Nanobody variants against a Streptomycetaceae HTH gntR-type domain-containing protein

The target is an HTH gntR-type domain-containing protein from Streptomycetaceae.

Target sequence: MNIDRSVPVWPQVADELRRRLDAGRYAAGERFPGTVDIAAEFKVSQSTAQKAVVALRKEGLLYTVLGQGSFVAEK

Starting nanobody, numbered sequentially along the chain: EVQLVESGGGLVQPGRSLTLSCAASGFISSMNQMGWYRQAPGKQRELVAAIFARGTLYADSVKGRFTISRDNAKNSIYLQMNSLRPEDTALYYCAAIPADSVGSGYWGQGTQVTVSS

Here is the predicted structure of the unmutated complex.
């Protein structure tokens, strides 16, 4: 993906991750990549990755199991 | 700061029902996800049920038997547990995750549920 760095970056990361989720790239209940892994893949800060993950959780696409990470919600 | 207090645990016979309650101090409306976890002796703590803005989630072992609900006016969540089995015996914890948090949240102290004949 091509990130446009002239505008806020975290929504672009969220958009790509949402597209992957909508495309069925992950099974429901599957562990989702953590913020460290997302930051490394997209070459963004961990804070940026965190903002993207928080947005996806607020949309109901992800849920958290405390102590274990983020997981893909059922459609 | 949010404090969570569970209640409603007890000793019941298999096949019976219990309702757990979790009263929160503070604004649960600022929590993106709340839920119930349980831990049996010698086992890892597991998610039982979660409630969030657009739905609920249940562990496979409790689907069809347990129902999570939320009452924002009473600042509380509940777990209705029907058709209880000995395998449901555990310490049950309420947990809440703030809307702006990825991996941290608040835990209650737990309430014991024992299902035994």
């Amino acid at each position: 993906m091509n990130i446009d760095r002239s505008v806020p970056v975290w929504p672009q990361v969220a958009d790509e991750l949402r597209r992957r989720l909508d495309a069925g790239r992950y099974a429901a209940g599957e562990r989702f990549p953590g913020t460290v892994d997302i930051a490394a893949e997209f070459k963004v800060s961990q804070s940026t990755a965190q903002k993207a993950v928080v947005a996806l959780r607020k949309e109901g696409l992800l849920y958290t199991v405390l102590g274990q990470g983020s997981f893909v919600a059922e459609k | 700061e949010v404090q969570l207090v569970e209640s409603g645990g007890g000793l019941v016979q298999p096949g019976r029902s219990l309702t757990l309650s979790c009263a929160a101090s503070g604004f649960i409306s600022s929590m993106n996800q709340m839920g119930w976890y349980r831990q049996a002796p010698g086992k890892q703590r597991e998610l039982v049920a979660a409630i969030f803005a657009r739905g609920t989630l249940y562990a496979d072992s409790v689907k069809g038997r347990f129902t999570i609900s939320r009452d924002n006016a009473k600042n509380s969540i509940y777990l209705q547990m029907n058709s209880l089995r000995p395998e449901d015996t555990a310490l049950y914890y309420c947990a809440a995750i703030p809307a702006d948090s990825v991996g941290s949240g608040y835990w209650g102290q737990g309430t014991q549920v024992t299902v035994s004949s």

All structures and binding effects described here come from computation rather than measurement.

Round 1 makes the nanobody swap p.Ile97Ala in CDR3, and next to the starting design, the variant is predicted to bind worse. Ile97 rests against target Thr64 and Leu66, whereas the alanine variant cannot be placed reliably. Trimming the side chain probably removes useful packing in this background. The starting design remains the incumbent.

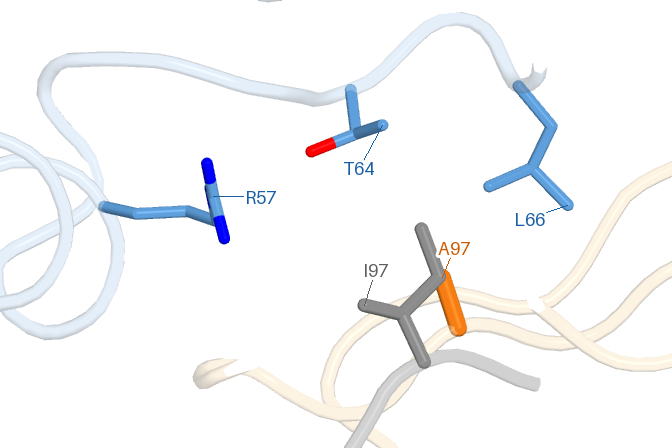
The p.Ile97Ala site with target Arg57, Thr64 and Leu66, showing the old side chain in gray, the new one in orange and target residues in blue. In every panel, a dashed line is a polar contact in that particular model; the text goes by what most predictions agree on, which may be fewer bonds.

Round 2 pairs p.Ser101Glu with p.Val102Thr in CDR3, and their computed effect is to weaken binding greatly. In the incumbent, the Ser101 backbone hydrogen-bonds to target Arg57, while Val102 lies against target Gln50 and Val53 and bonds through its backbone to Thr64. The variant has no dependable pose, and neither swap can be blamed alone.

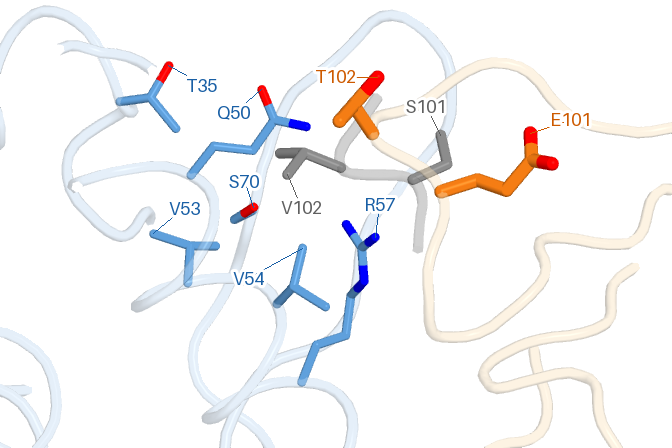
The p.Ser101Glu and p.Val102Thr sites with target Gln50, Val53 and Arg57.

Round 3 introduces p.Gly105Asp in CDR3, and the result is a large decline in predicted binding. Gly105 only grazes target Leu66, and the position of the aspartate is uncertain. A charge may be unwelcome beside that hydrophobic residue, or the loop may need the backbone freedom of glycine.

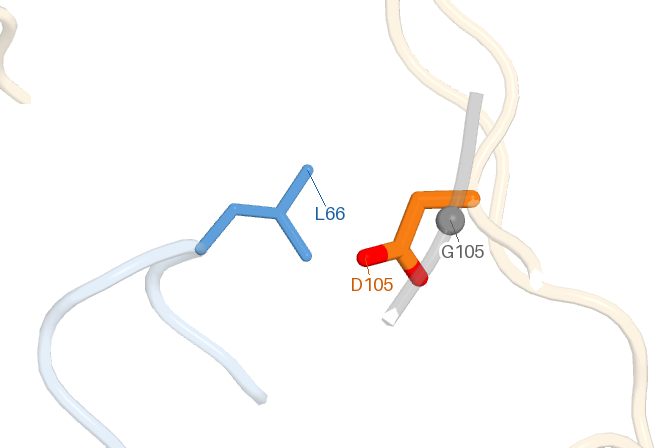
The p.Gly105Asp site with target Leu66.

For p.Ala99Asp in round 4, the computed verdict is neutral, and the swap is not kept. Ala99 in CDR3 makes a backbone hydrogen bond to target Arg57, whereas Asp99 leans on the neighboring Lys58. Despite the opposite charges, no salt bridge appears, and one contact seems simply to replace another.

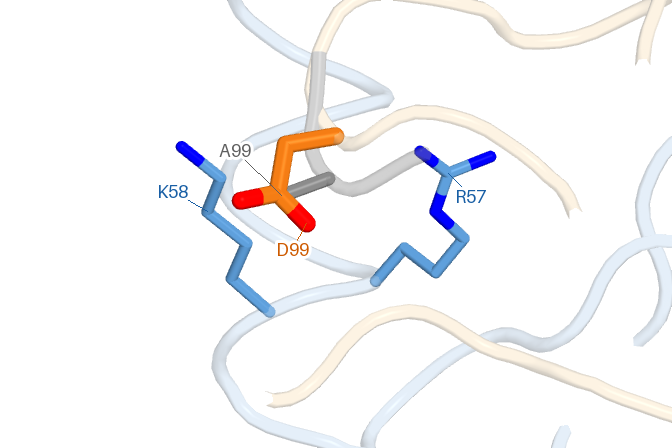
The p.Ala99Asp site with target Arg57 and Lys58.

In round 5, p.Val102Asn appears inconsequential for predicted binding, so the incumbent stands. Asn102 still meets target Gln50 but lacks the valine's contact with Val53 and backbone bond to Thr64. Nanobody Arg54 also loses its hydrogen bond to the backbone of target Glu59. These contacts may therefore be dispensable.

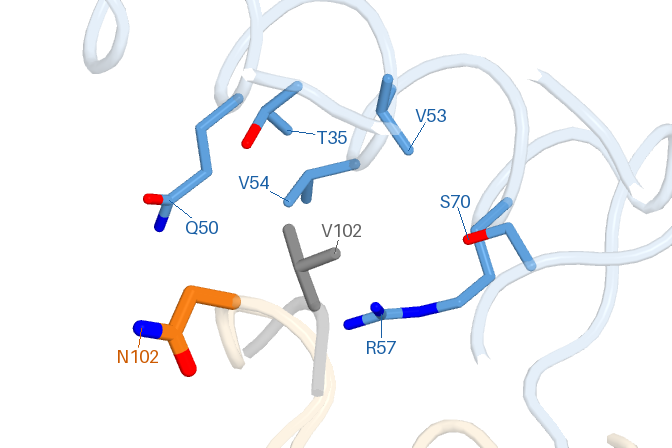
The p.Val102Asn site with target Gln50, Val53 and Arg57.

Round 6 combines p.Asn32Asp in CDR1 with p.Pro98Trp in CDR3, and the variant is expected to bind worse than the incumbent. Both original residues engage target Arg57, Asn32 by packing and Pro98 through a backbone hydrogen bond. The pair may disturb the fit around that arginine, but no reliable structure shows how.

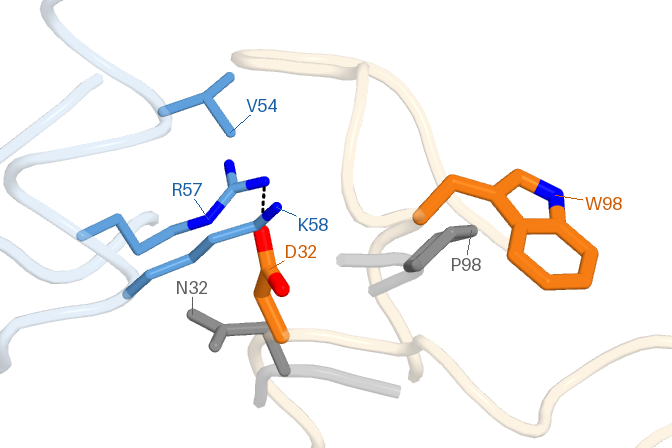
The p.Asn32Asp and p.Pro98Trp sites with target Val54, Arg57 and Lys58.

Round 7 tests p.Ile97Phe with p.Asp100Arg, which together weaken modelled binding sharply. Ile97 sits on target Thr64 and Leu66, and Asp100 in CDR3 skims the target helix at Gln50, Val54 and Arg57. The new contacts are uncertain. Crowding by the ring and repulsion between the arginine and target Arg57 or Lys58 are both plausible.

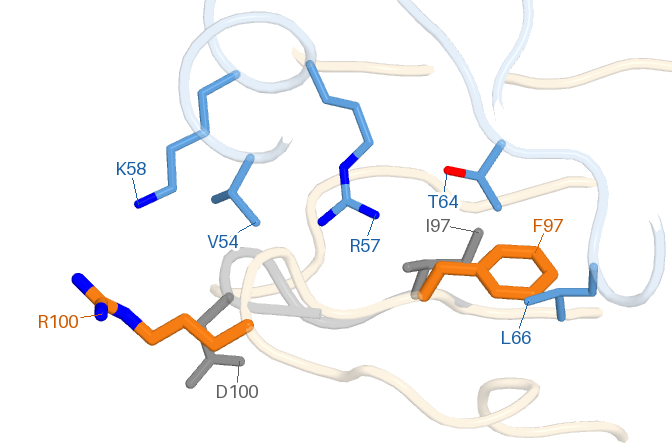
The p.Ile97Phe and p.Asp100Arg variant laid onto the incumbent's pose, with target Arg57, Lys58, Thr64 and Leu66.

Introducing p.Asp100Glu in round 8 gives essentially no shift in predicted binding. Where aspartate makes only light contact, Glu100 forms a salt bridge with target Lys58 and a backbone hydrogen bond to Gln50. Loss of the bond from nanobody Arg54 to target Glu59 may offset some of this, and exposed salt bridges often contribute little. Asp100 stays.

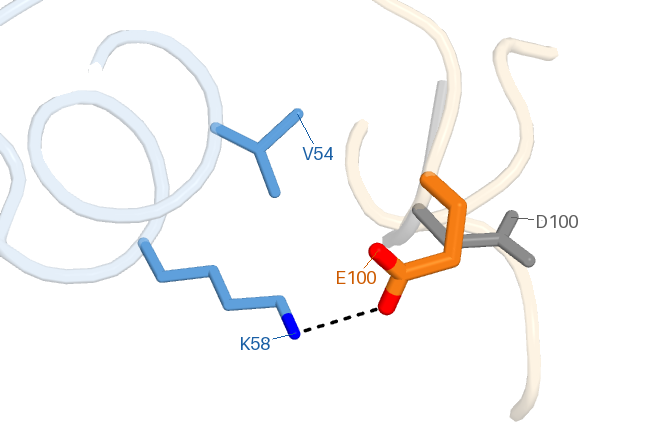
The p.Asp100Glu site with target Val54 and Lys58.

For p.Asp100Ile in round 9, the computed verdict is strongly unfavorable. The aspartate's faint contacts with the target helix do not explain so large a loss, and the isoleucine variant has no trustworthy placement. Since glutamate is tolerated, an acidic side chain may suit the nearby target Arg57 and Lys58.

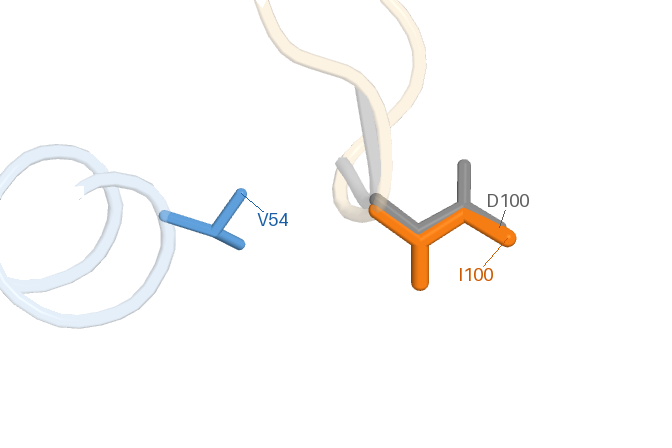
The p.Asp100Ile site with target Val54.

In round 10, p.Asn32Arg with p.Ile97Phe appears highly detrimental to predicted binding. Asn32 adjoins target Arg57, so an arginine there could bring like charges together, while phenylalanine may overfill the isoleucine's place on target Thr64 and Leu66. The variant's pose is unresolved. Both Phe97 variants fare badly, although neither isolates that swap.

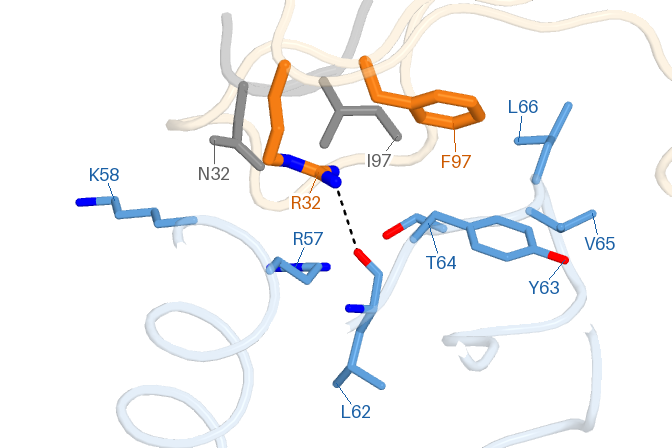
The p.Asn32Arg and p.Ile97Phe sites with target Arg57, Thr64 and Leu66.

Round 11 makes p.Leu57Val in CDR2, and next to the incumbent, the variant is predicted to bind far better. Both side chains rest on Tyr63 in a target strand. With valine, nanobody Phe52 gains contact with target Ala73, while nanobody Arg54 gives up its bond to target Glu59. The shorter hydrophobic side chain probably lets CDR2 settle more closely. This variant becomes the incumbent.

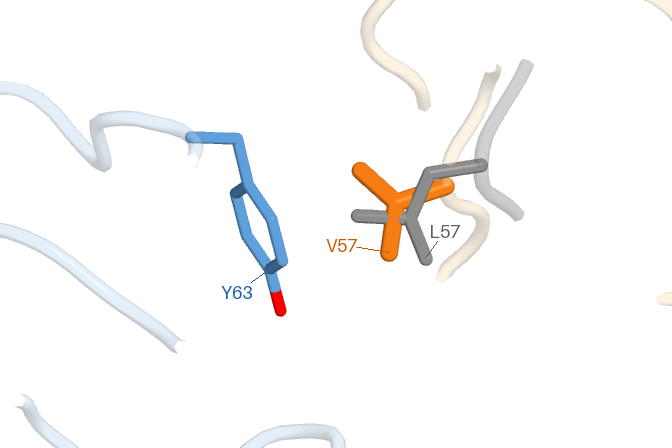
The p.Leu57Val site with target Tyr63.

Round 12 adds p.Ile97Ala and p.Val102Thr, and their computed effect is to strengthen binding. Both positions loosen their own contacts: Ala97 only brushes target Leu66, and Thr102 only brushes target Gln50. Elsewhere, nanobody Leu47 gains packing on target Tyr63, Ala99 meets target Lys58, and Arg54 regains its bond to target Glu59, although Pro98 loses its bond to target Arg57. Because p.Ile97Ala alone is unfavorable in round 1, its effect probably depends on Thr102, Val57 or both. The two swaps are carried forward.

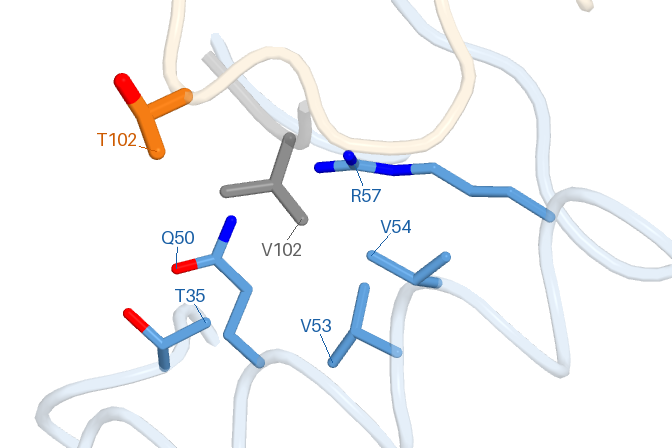
The p.Val102Thr site with target Gln50, Val53 and Arg57.

Round 13 introduces p.Gln33Met in CDR1 with the reversion p.Val57Leu, and the result is a steep decline in predicted binding. Met33 lies against target Thr64 and Val65 but cannot donate the glutamine's hydrogen bond to the Thr64 backbone. The pose shifts, and Leu57 meets target Phe71 instead of Tyr63. Nanobody Asn32 gains contacts along target Leu62 to Thr64, but Leu47 leaves target Tyr63 and Phe52 leaves target Gly60 and Ala73. Round 11 suggests that leucine contributes to the loss, while the methionine's share is unknown.

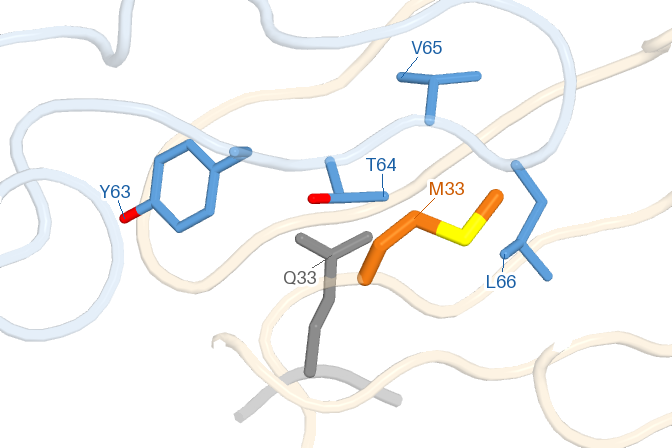
The p.Gln33Met site with target Tyr63, Thr64, Val65 and Leu66.

For p.Ala97Leu in round 14, the computed verdict is unfavorable. Alanine scarcely reaches target Leu66, whereas leucine presses on target Arg57 and Thr64. Nanobody Asp100 trades its backbone bond to target Gln50 for a salt bridge with Lys58, and nanobody Leu47 loses contact with target Tyr63. The added bulk may improve local packing at the expense of the overall fit.

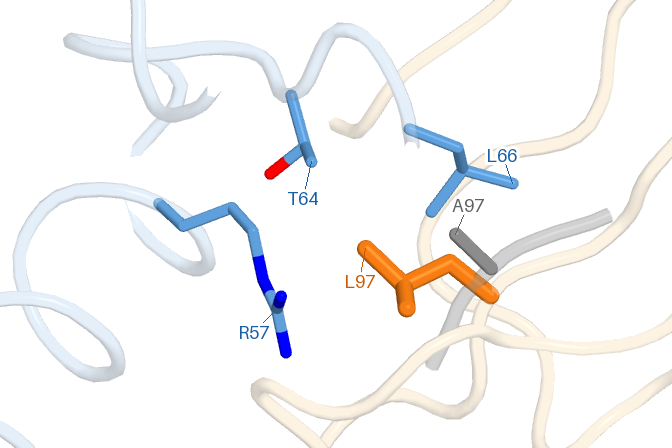
The p.Ala97Leu site with target Arg57, Thr64 and Leu66.

In round 15, p.Ala53Gln in CDR2 with p.Asp100Leu appears detrimental to modelled binding. Ala53 skims target Arg57 through Gly60, and Gln53 skims only Lys58. Leu100 rests on target Val54 without the aspartate's backbone bond to Gln50, and nanobody Arg54 stops packing against target Glu59. The result fits a preference for an acid at position 100, though the two swaps are not separated.

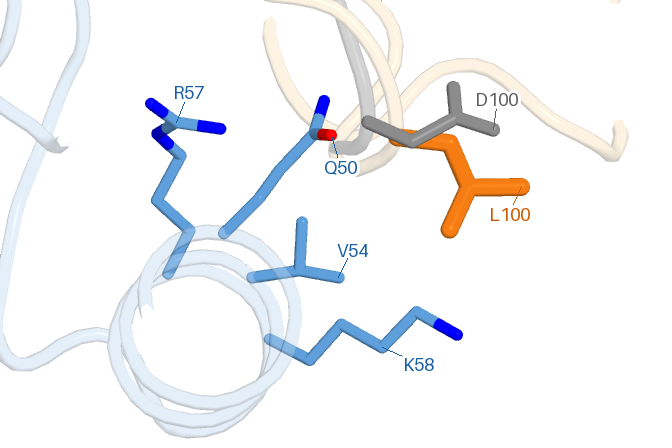
The p.Asp100Leu site with target Gln50, Val54, Arg57 and Lys58.

Round 16 makes p.Gly103Thr in CDR3, and the variant is predicted to bind better than the incumbent. Glycine and threonine both make only glancing contact with Leu66 and Gly67 in a target loop, so the contacts do not explain the gain. Threonine may restrict CDR3 to a useful shape. The swap is kept.

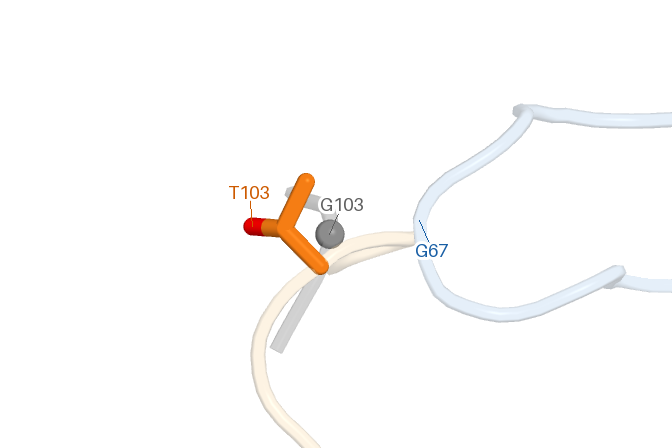
The p.Gly103Thr site with target Gly67.

The best design overall carries p.Leu57Val, p.Ile97Ala, p.Val102Thr and p.Gly103Thr. It is predicted to bind far better than the starting nanobody, and its interface is modelled with confidence.

Final sequence: EVQLVESGGGLVQPGRSLTLSCAASGFISSMNQMGWYRQAPGKQRELVAAIFARGTVYADSVKGRFTISRDNAKNSIYLQMNSLRPEDTALYYCAAAPADSTTSGYWGQGTQVTVSS

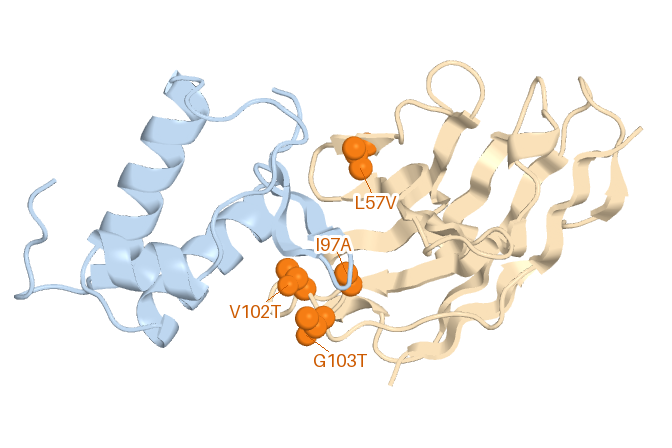
The final complex, with the target in pale blue, the nanobody in pale orange and the side chains that differ from the start as orange spheres.

The predictions favor a nanobody that covers target Tyr63 to Leu66 with hydrophobic side chains and hydrogen-bonds to the backbone there. Nanobody Leu47, Phe52 and a compact Val57 gather around target Tyr63, while Tyr37 and Trp107 cover target Leu66. Gln33 and Tyr37 bond to the backbones of target Thr64 and Leu66, respectively, and nanobody Lys63 pairs with target Glu74. Of these positions, only 57 is tested alone.

In CDR3, the predictions favor a small Ala97 in the company of Val57 and Thr102, an acid at 100 and threonine at 103. In the final model, Ala97 fits against target Thr64 and Leu66, Thr102 makes a backbone-to-backbone bond with target Gly67, and Ala99 and Asp100 join Asn32 of CDR1 in holding the target helix at Gln50 and Arg57. The predictions disfavor leucine at 57 or 97, isoleucine at 100 and aspartate at 105. Paired swaps also argue, less firmly, against phenylalanine at 97, arginine or leucine at 100, a charge at 32 and methionine at 33.